# Nanobody variants against ClpS

The target is the bacterial ATP-dependent Clp protease adapter protein ClpS.

Target sequence: MGPESPDSIPPHGPGNGDGDQDLDIGVVVRPRTRTRKPSMYKVLMLNDDYTPMEFVVHVLERFFAKTRDEATSIMLQVHQRGVGICGVFTYEVAESKVTQVMDLARQNQHPLQCTIEKD

Starting nanobody, numbered sequentially along the chain: EVQLVESGGRLVRTGGSLRLSCAASGLTSSDYLASWFRQAPGKEREVVADIVLGSGVVWHADFVKGRFTISRDNAKNTVYLQMNSLKPEDTAVYYCARKTDGYFSGPYHWGQGTQVTVSS

Folding the sequences together gives this model.
Amino acid sequence: MGPESPDSIPPHGPGNGDGDQDLDIGVVVRPRTRTRKPSMYKVLMLNDDYTPMEFVVHVLERFFAKTRDEATSIMLQVHQRGVGICGVFTYEVAESKVTQVMDLARQNQHPLQCTIEKD
Amino acid sequence: EVQLVESGGRLVRTGGSLRLSCAASGLTSSDYLASWFRQAPGKEREVVADIVLGSGVVWHADFVKGRFTISRDNAKNTVYLQMNSLKPEDTAVYYCARKTDGYFSGPYHWGQGTQVTVSS
């Protein structure tokens, strides 16, 4: 009952489809001995001619935990270089930050865009 | 009306230093951003440095980092550009500029420019 043939032997086949689990009775599934660090991603903010400078500063303070001085510096970088780094996060957090920024920008009728790039 | 008057441009030798000033005259001081631009003969006007007047946060173009420093004195309504280690490539008319609104596309108010010439 409950034993299954976990590792690799029973494929799904005709007449035999239920619960082919690795019957690992006596087999210990071991975690890896070393946890890998997740890949990190930059959130990039892109320049445009229409988004207000103070909206950019506000976004950086609100969603990226920047002080006002830090946010202002990044805003000037976006203005003059076309792109600024807002922060570095795991993939899922970076995607969430991009979504939050773009949703707020669109609610305020601003064309501001962000993207992510592997760090 | 707000007027911007640059001063301090002159002929200097390579390796020399120069300080430009930009005094604003007028009744309003609601300007948000001040900048220095330069235009060499036959070239497009290019941004050299910015300062956000309220916070003092600055930005410098890469071609001047470590050599030029923008600063301000809000009590005198004046913005400065300290230029060190000057090169012949720095020869240009230097303009100060200000934005009163906080939009990237907003117009700059411009000064008349001051000539900086760096001799070999």

All structures and binding outcomes here are computed predictions, with no experimental measurements behind them.

## The CDR2 and CDR3 loops

How does S55T+K99R compare with the starting design, the first incumbent?

Predicted affinity is about unchanged, and the start remains the incumbent. Binder S55 only grazes target T72, and threonine there keeps no steady contact. In CDR3, arginine retains the light touch of K99 on target M53 and adds an equally light one on H79. Little is gained or lost at either position.

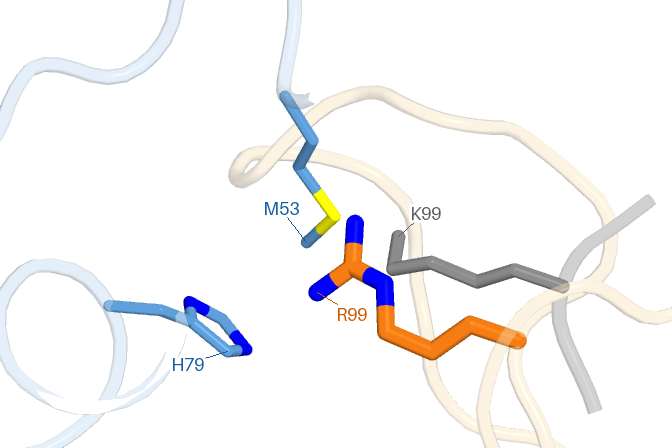
K99R beside target M53 and H79, with the old side chain gray, the new one orange and target residues blue. Dashes in these pictures mark polar contacts in a single prediction; only those that persist from model to model count as bonds in the text.

What does V57Y+Y103L do to the same design?

The calculation strongly disfavors it. In the incumbent, binder V57 lies against target helix residues D69, T72 and S73, while binder Y103 rests on target P52. The variant cannot be placed reliably, so its contacts are unknown. Tyrosine may be too bulky for the valine's site, but this trial cannot separate the mutations.

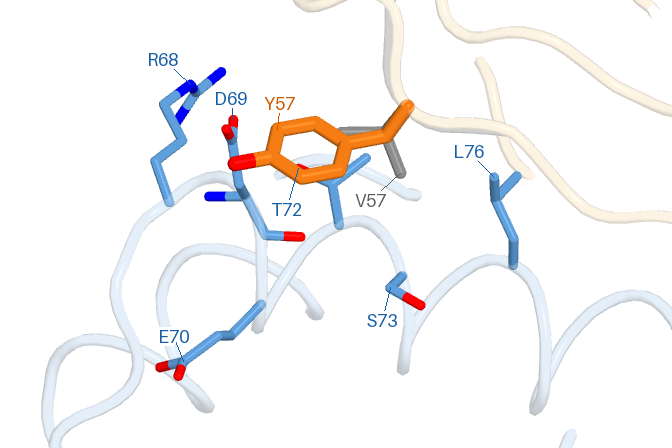
V57Y laid onto the earlier design's pose, near target R68, D69, E70, T72, S73 and L76.

What happens when two serines become asparagines, in S55N+S105N?

Predicted affinity increases greatly, and both mutations are carried forward. Where binder S55 merely brushed target T72, the longer N55 makes a hydrogen bond to it. Binder N105 stays against target D49, though without the serine's hydrogen bond to that residue's backbone. The bond to T72 is a plausible source of the gain, but the credit belongs to the pair.

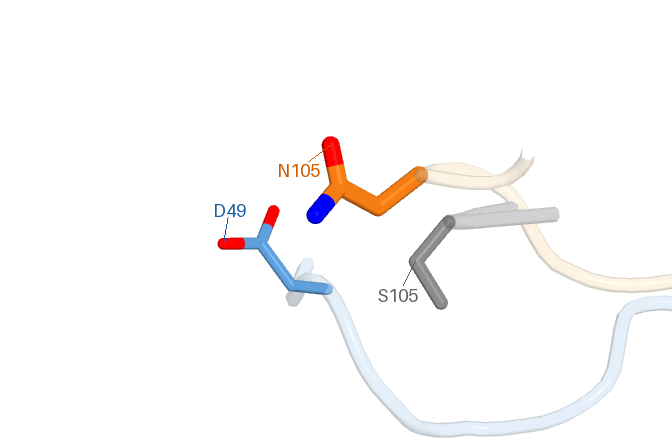
S105N beside target D49.

## Around target M53 and E54

How does L33V, in CDR1, fare?

It is inferior by the score, so leucine stays. Binder L33 lightly touches target L76 and H79, whereas valine grazes target M53 instead. The shorter side chain may fall short of the helix, although such faint contacts explain little.

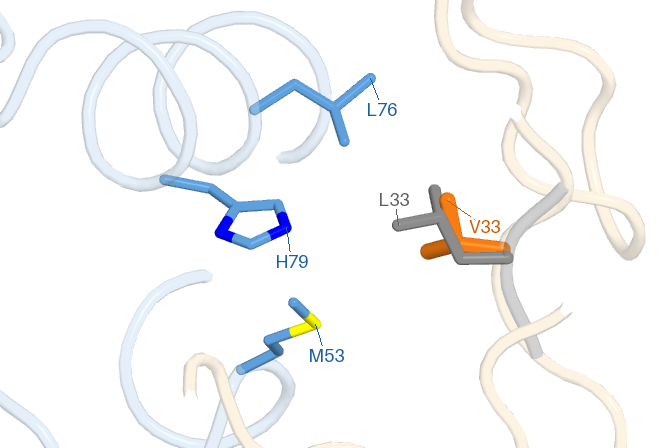
L33V with target M53, L76 and H79.

What is the effect of adding a negative charge to CDR2 with G54E?

The mutation is predicted to be helpful and joins the incumbent. Binder G54 has no lasting contact with the target, but glutamate reaches target R68 and forms a salt bridge. It also comes near the target's own E54, a like charge. The attraction apparently outweighs that repulsion.

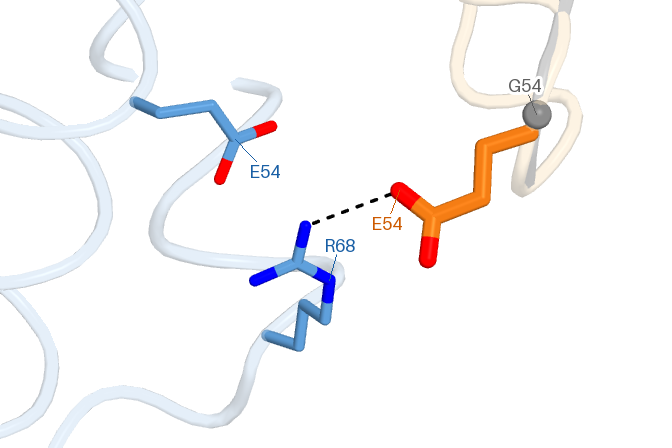
Binder G54E with target E54 and R68.

## CDR3 and the target loop from N47 to P52

Where does G102A+F104Y rank?

It is superior by the score and becomes the incumbent. Binder A102 keeps the glycine's backbone-to-backbone hydrogen bond with target M53 and adds one with target E54. Binder F104 had nestled among target N47, M53, V56, M75, V78 and H79, a largely hydrophobic pocket, while Y104 only skims target P52.

Elsewhere, binder L33 settles on target M53, binder D50 meets target L76, and binder W59 hydrogen-bonds to target Q77, while binder Y103 leaves target P52. The gains may offset the vacated pocket, but neither mutation is tested alone here.

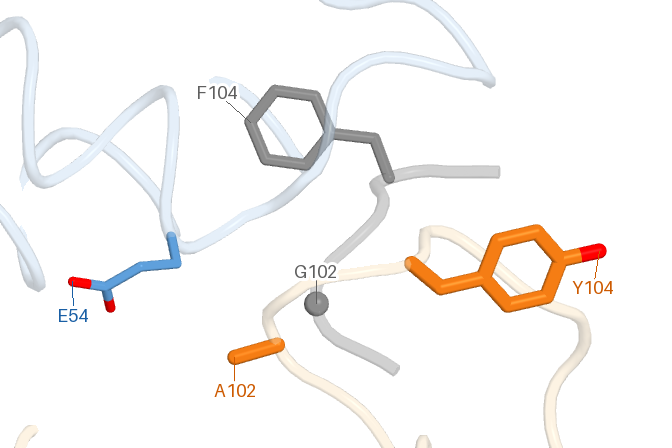
G102A+F104Y near target E54, with the old binder laid onto the new pose.

What follows from Y103I+Y104F, which returns phenylalanine to position 104?

The pair is predicted to be harmless but no improvement, and the incumbent stands. Binder F104 refills the pocket and makes a backbone hydrogen bond with target T51. Binder residue 103 shifts from target E54 to target Y50, and binder W59 loses its hydrogen bond to target Q77 and its contact with R81. Gains on one side of the interface may cancel losses on the other.

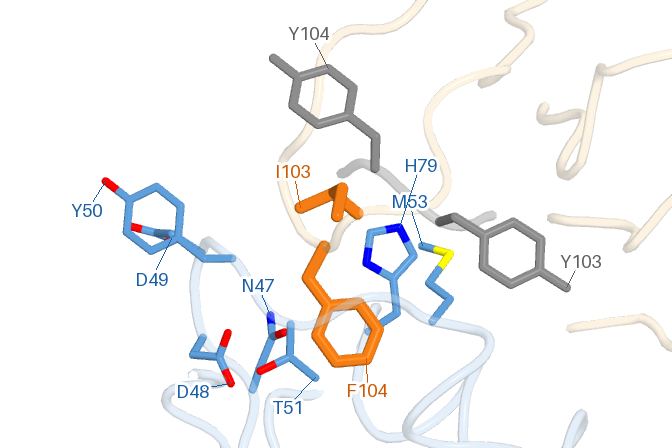
Y103I+Y104F with target N47 to T51, M53 and H79, the old binder laid onto the new pose.

What does the reversal A102G do on its own?

Predicted affinity decreases, so alanine is retained. Glycine keeps the backbone bond with target M53 but loses the one with target E54. Binder Y103 and Y104 gain contacts with target P52 and H79, yet binder L33, D50 and W59 come away from target M53, L76 and R81, respectively. In this background, alanine's methyl group may restrain the loop in a shape that seats the rest of the binder.

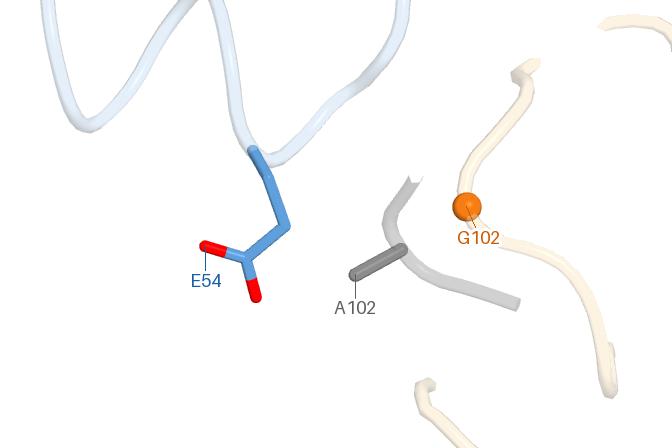
A102G beside target E54.

## The target helices and the adjoining loop

How does the calculation treat N55W+Y103F?

It disfavors the pair heavily. Binder W55 leans on target R68 in place of the asparagine's hydrogen bond to T72, and the salt bridge from binder E54 to R68 disappears. Binder residue 103 moves from target E54 to P52. Binder A102 gains contact with target E54, while binder Y108 loses a hydrogen bond to target H79. The lost polar contacts are a likely cost, though either mutation could contribute.

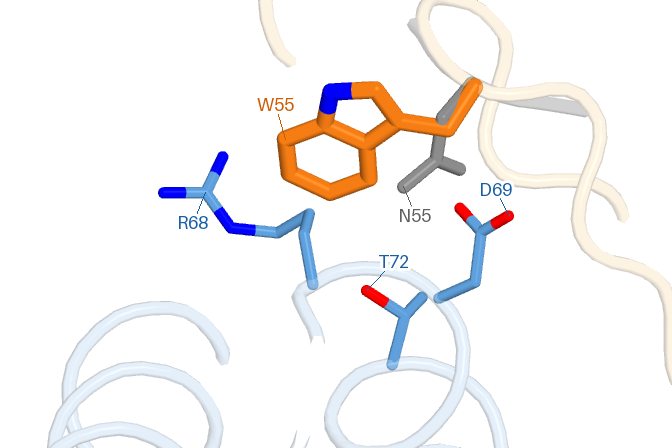
N55W with target R68, D69 and T72.

What comes of enlarging one side chain and shrinking another, in L33F+D50S?

Predicted affinity decreases sharply. Binder F33 keeps contact with target M53 and adds H79, and binder W59 gains packing against target Q77. Binder S50 still hydrogen-bonds to target Q80 but lacks the aspartate's packing against L76 and Q80. Serine may leave a gap, or phenylalanine may crowd its neighbors; the trial does not distinguish these.

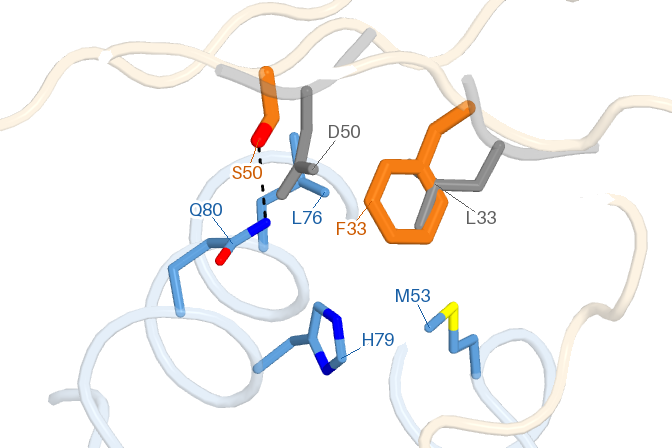
L33F+D50S with target M53, L76, H79 and Q80.

How does E54Y+N105M compare with the incumbent?

It is far inferior by the score. Binder Y54 hydrogen-bonds to target E54 and R68, but a neutral side chain cannot keep the salt bridge. In the incumbent, binder N105 hydrogen-bonds to the backbone of target D49 and T51 and lies against D49 and Y50; methionine keeps only the packing against D49. Binder Y32 and W59 also lose target M75 and R81, while binder Y103 gains target P52. Giving up both a charge pair and backbone bonds probably costs more than the new contacts return.

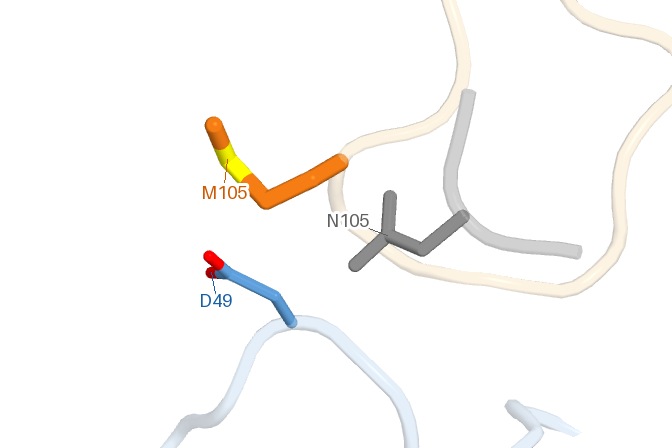
N105M near target D49, with the old binder laid onto the new pose.

## Binder position 102 and the target backbone

What does a polar side chain do here, in A102N?

It is predicted to be harmful. Binder N102 lies against target M53 and E54 and hydrogen-bonds to the latter, but its backbone pairs only with M53. As with glycine, binder Y103 gains target P52 while binder L33, D50 and W59 lose their packing against target M53, L76 and R81. Extra local contacts seem to come at the expense of the wider fit.

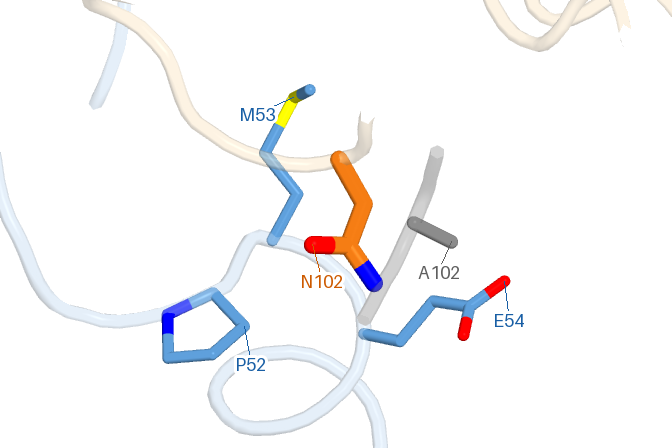
A102N with target P52, M53 and E54.

And an aromatic side chain, in A102Y?

The calculation disfavors it, and A102 stays. Tyrosine loses the backbone bonds with target M53 and E54 and only brushes target Y50, T51 and P52. Binder Y104 gains target H79, but binder D50 loses target L76. The ring is probably too large to let the backbones meet.

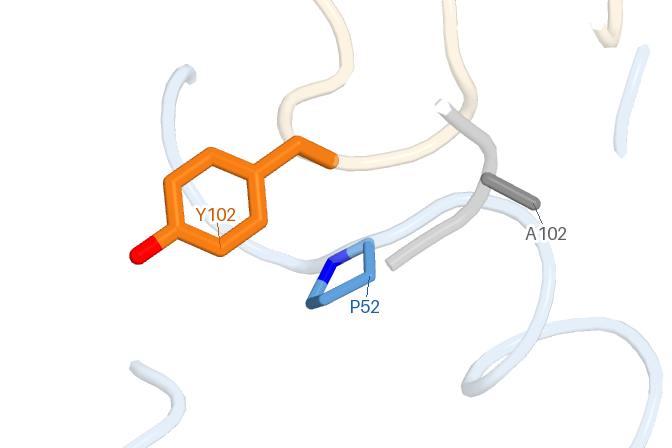
A102Y near target P52, with the old binder laid onto the new pose.

## CDR2 against target L76

What is the result of D50Y?

Predicted affinity decreases steeply. Binder D50 fits against target L76 and Q80 and hydrogen-bonds to Q80, whereas the tyrosine variant has no dependable binding pose. Its contacts cannot be read, but a reasonable inference is that the site has no room for a large ring.

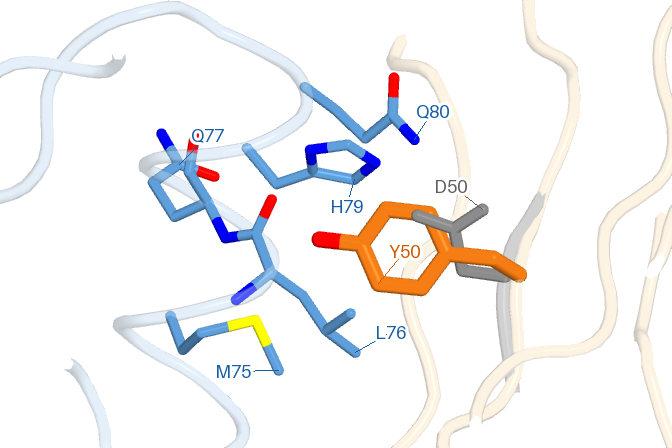
Binder D50Y laid onto the earlier design's pose, near target M75, L76, Q77, H79 and Q80.

How does V52N, two residues along, perform?

It is inferior by the score. Binder V52 spans target T72 and L76, while asparagine holds only T72. Binder Y32 gains a hydrogen bond to target E54 and binder A102 packs against that residue, without making up the difference. A polar amide is presumably a poorer partner than valine for the target's leucine.

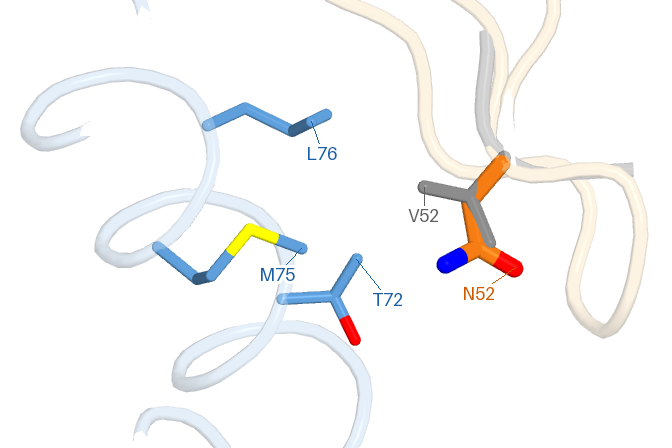
V52N with target T72, M75 and L76.

## CDR3 around target M53 and D49

What happens with K99P+A102G?

Predicted affinity increases, and this variant becomes the incumbent. Binder P99 rests on target M53 as the lysine did, and binder G102 keeps a backbone bond only with M53. Binder Y103 gains target T51 and P52, and binder Y104 gains target H79. Binder V47 and D50 stop packing against target Q80, and binder W59 loses its bond to target Q77.

Since A102G alone is disfavored against the same incumbent, K99P makes the difference. Proline may supply rigidity that the glycine-containing loop otherwise lacks, although the contacts do not establish this.

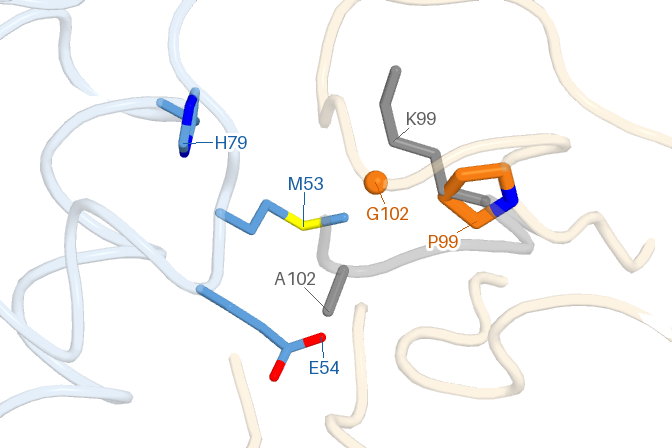
K99P+A102G with target M53, E54 and H79.

Does Y103L+N105R change the ranking?

The variant is about level by the score and is not adopted. Binder L103 keeps target Y50 and P52 but loses T51. Binder R105 stays against target D49 without the asparagine's hydrogen bonds to N47, D49 and the D48 backbone. A positive charge near this acidic loop might compensate, though no salt bridge is seen. Leucine's acceptance here hints that V57Y drove the earlier loss with V57Y+Y103L, albeit in another background.

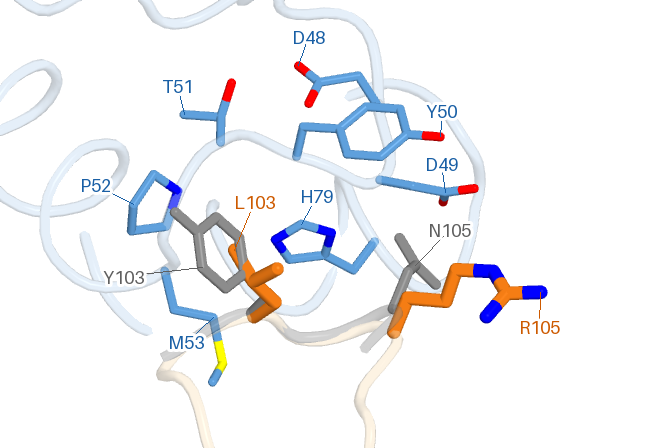
Y103L+N105R with target D48 to M53 and H79.

## The surfaces around target T72 and D49

Where does V57P+N105Y stand?

The pair is predicted to be very harmful, and no trustworthy pose emerges. It replaces binder V57, which covers target D69, T72 and S73, and binder N105, which hydrogen-bonds to the target loop from N47 to D49. Proline could distort the CDR2 backbone and tyrosine could crowd the loop, but their shares are unknown.

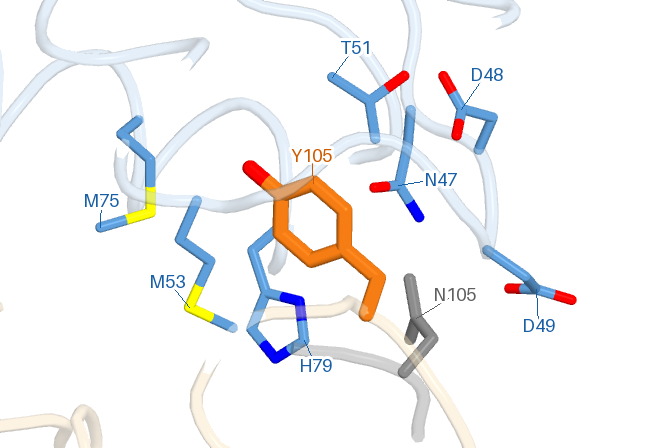
N105Y with target N47, D48, D49, T51, M53, M75 and H79.

What do two tyrosines in CDR2 do, in V52Y+N55Y?

They are strongly disfavored by the calculation. In the incumbent, binder V52 sits against target T72 and L76, and binder N55 hydrogen-bonds to target D69 and T72. The variant's placement is too uncertain to assign contacts. Two large rings probably cannot fit so close to the helix.

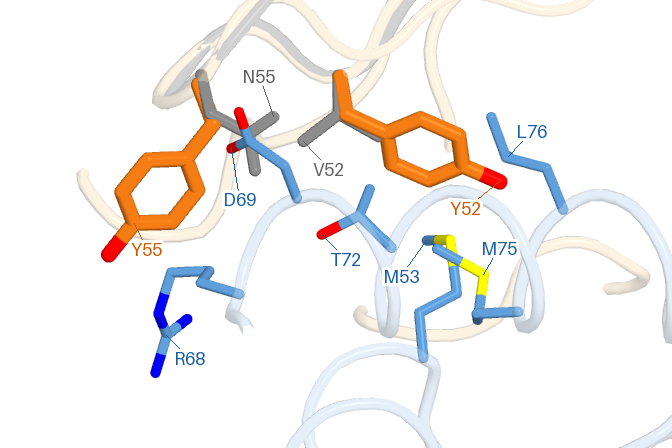
V52Y+N55Y laid onto the earlier design's pose, near target M53, R68, D69, T72, M75 and L76.

## The whole interface

The best design overall comes from the K99P+A102G trial and is far superior to the start by the score. It carries G54E+S55N+K99P+F104Y+S105N, with position 102 back at glycine, and its interface is predicted with confidence.

Final sequence: EVQLVESGGRLVRTGGSLRLSCAASGLTSSDYLASWFRQAPGKEREVVADIVLENGVVWHADFVKGRFTISRDNAKNTVYLQMNSLKPEDTAVYYCARPTDGYYNGPYHWGQGTQVTVSS

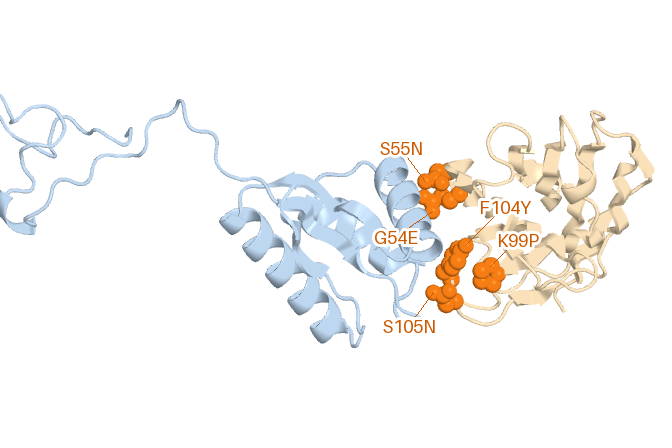
The final complex, with the target pale blue, the binder pale orange and side chains that differ from the start as orange spheres.

Along the target helix from R68 to R81, the predictions favor compact hydrophobic side chains at binder V52 and V57, with polar partners nearby. Binder E54 pairs with target R68, binder N55 bonds to target D69 and T72, and binder D50 bonds to target Q80. Binder W59 on target L76 and Q80, and binder D62 paired with target R81, complete this face, though neither is varied.

Target M53 is surrounded by binder Y32, L33, P99 and Y104. Here the predictions favor a small residue at binder 102 that permits backbone pairing: alanine alongside K99, or glycine alongside P99. Binder 104 is aromatic in every variant, and filling the pocket with phenylalanine brings no clear advantage in the combinations tried. On the target loop, binder N105 supplies hydrogen bonds and binder Y103 supplies packing, although arginine and leucine together do about as well.

The predictions argue against a polar amide at binder 52, valine at 33, and side chains larger than alanine at 102. Above all, they discourage new aromatic bulk in CDR2: every variant with such a ring at binder 50, 52, 54, 55 or 57 ranks far lower, though only D50Y is tested alone.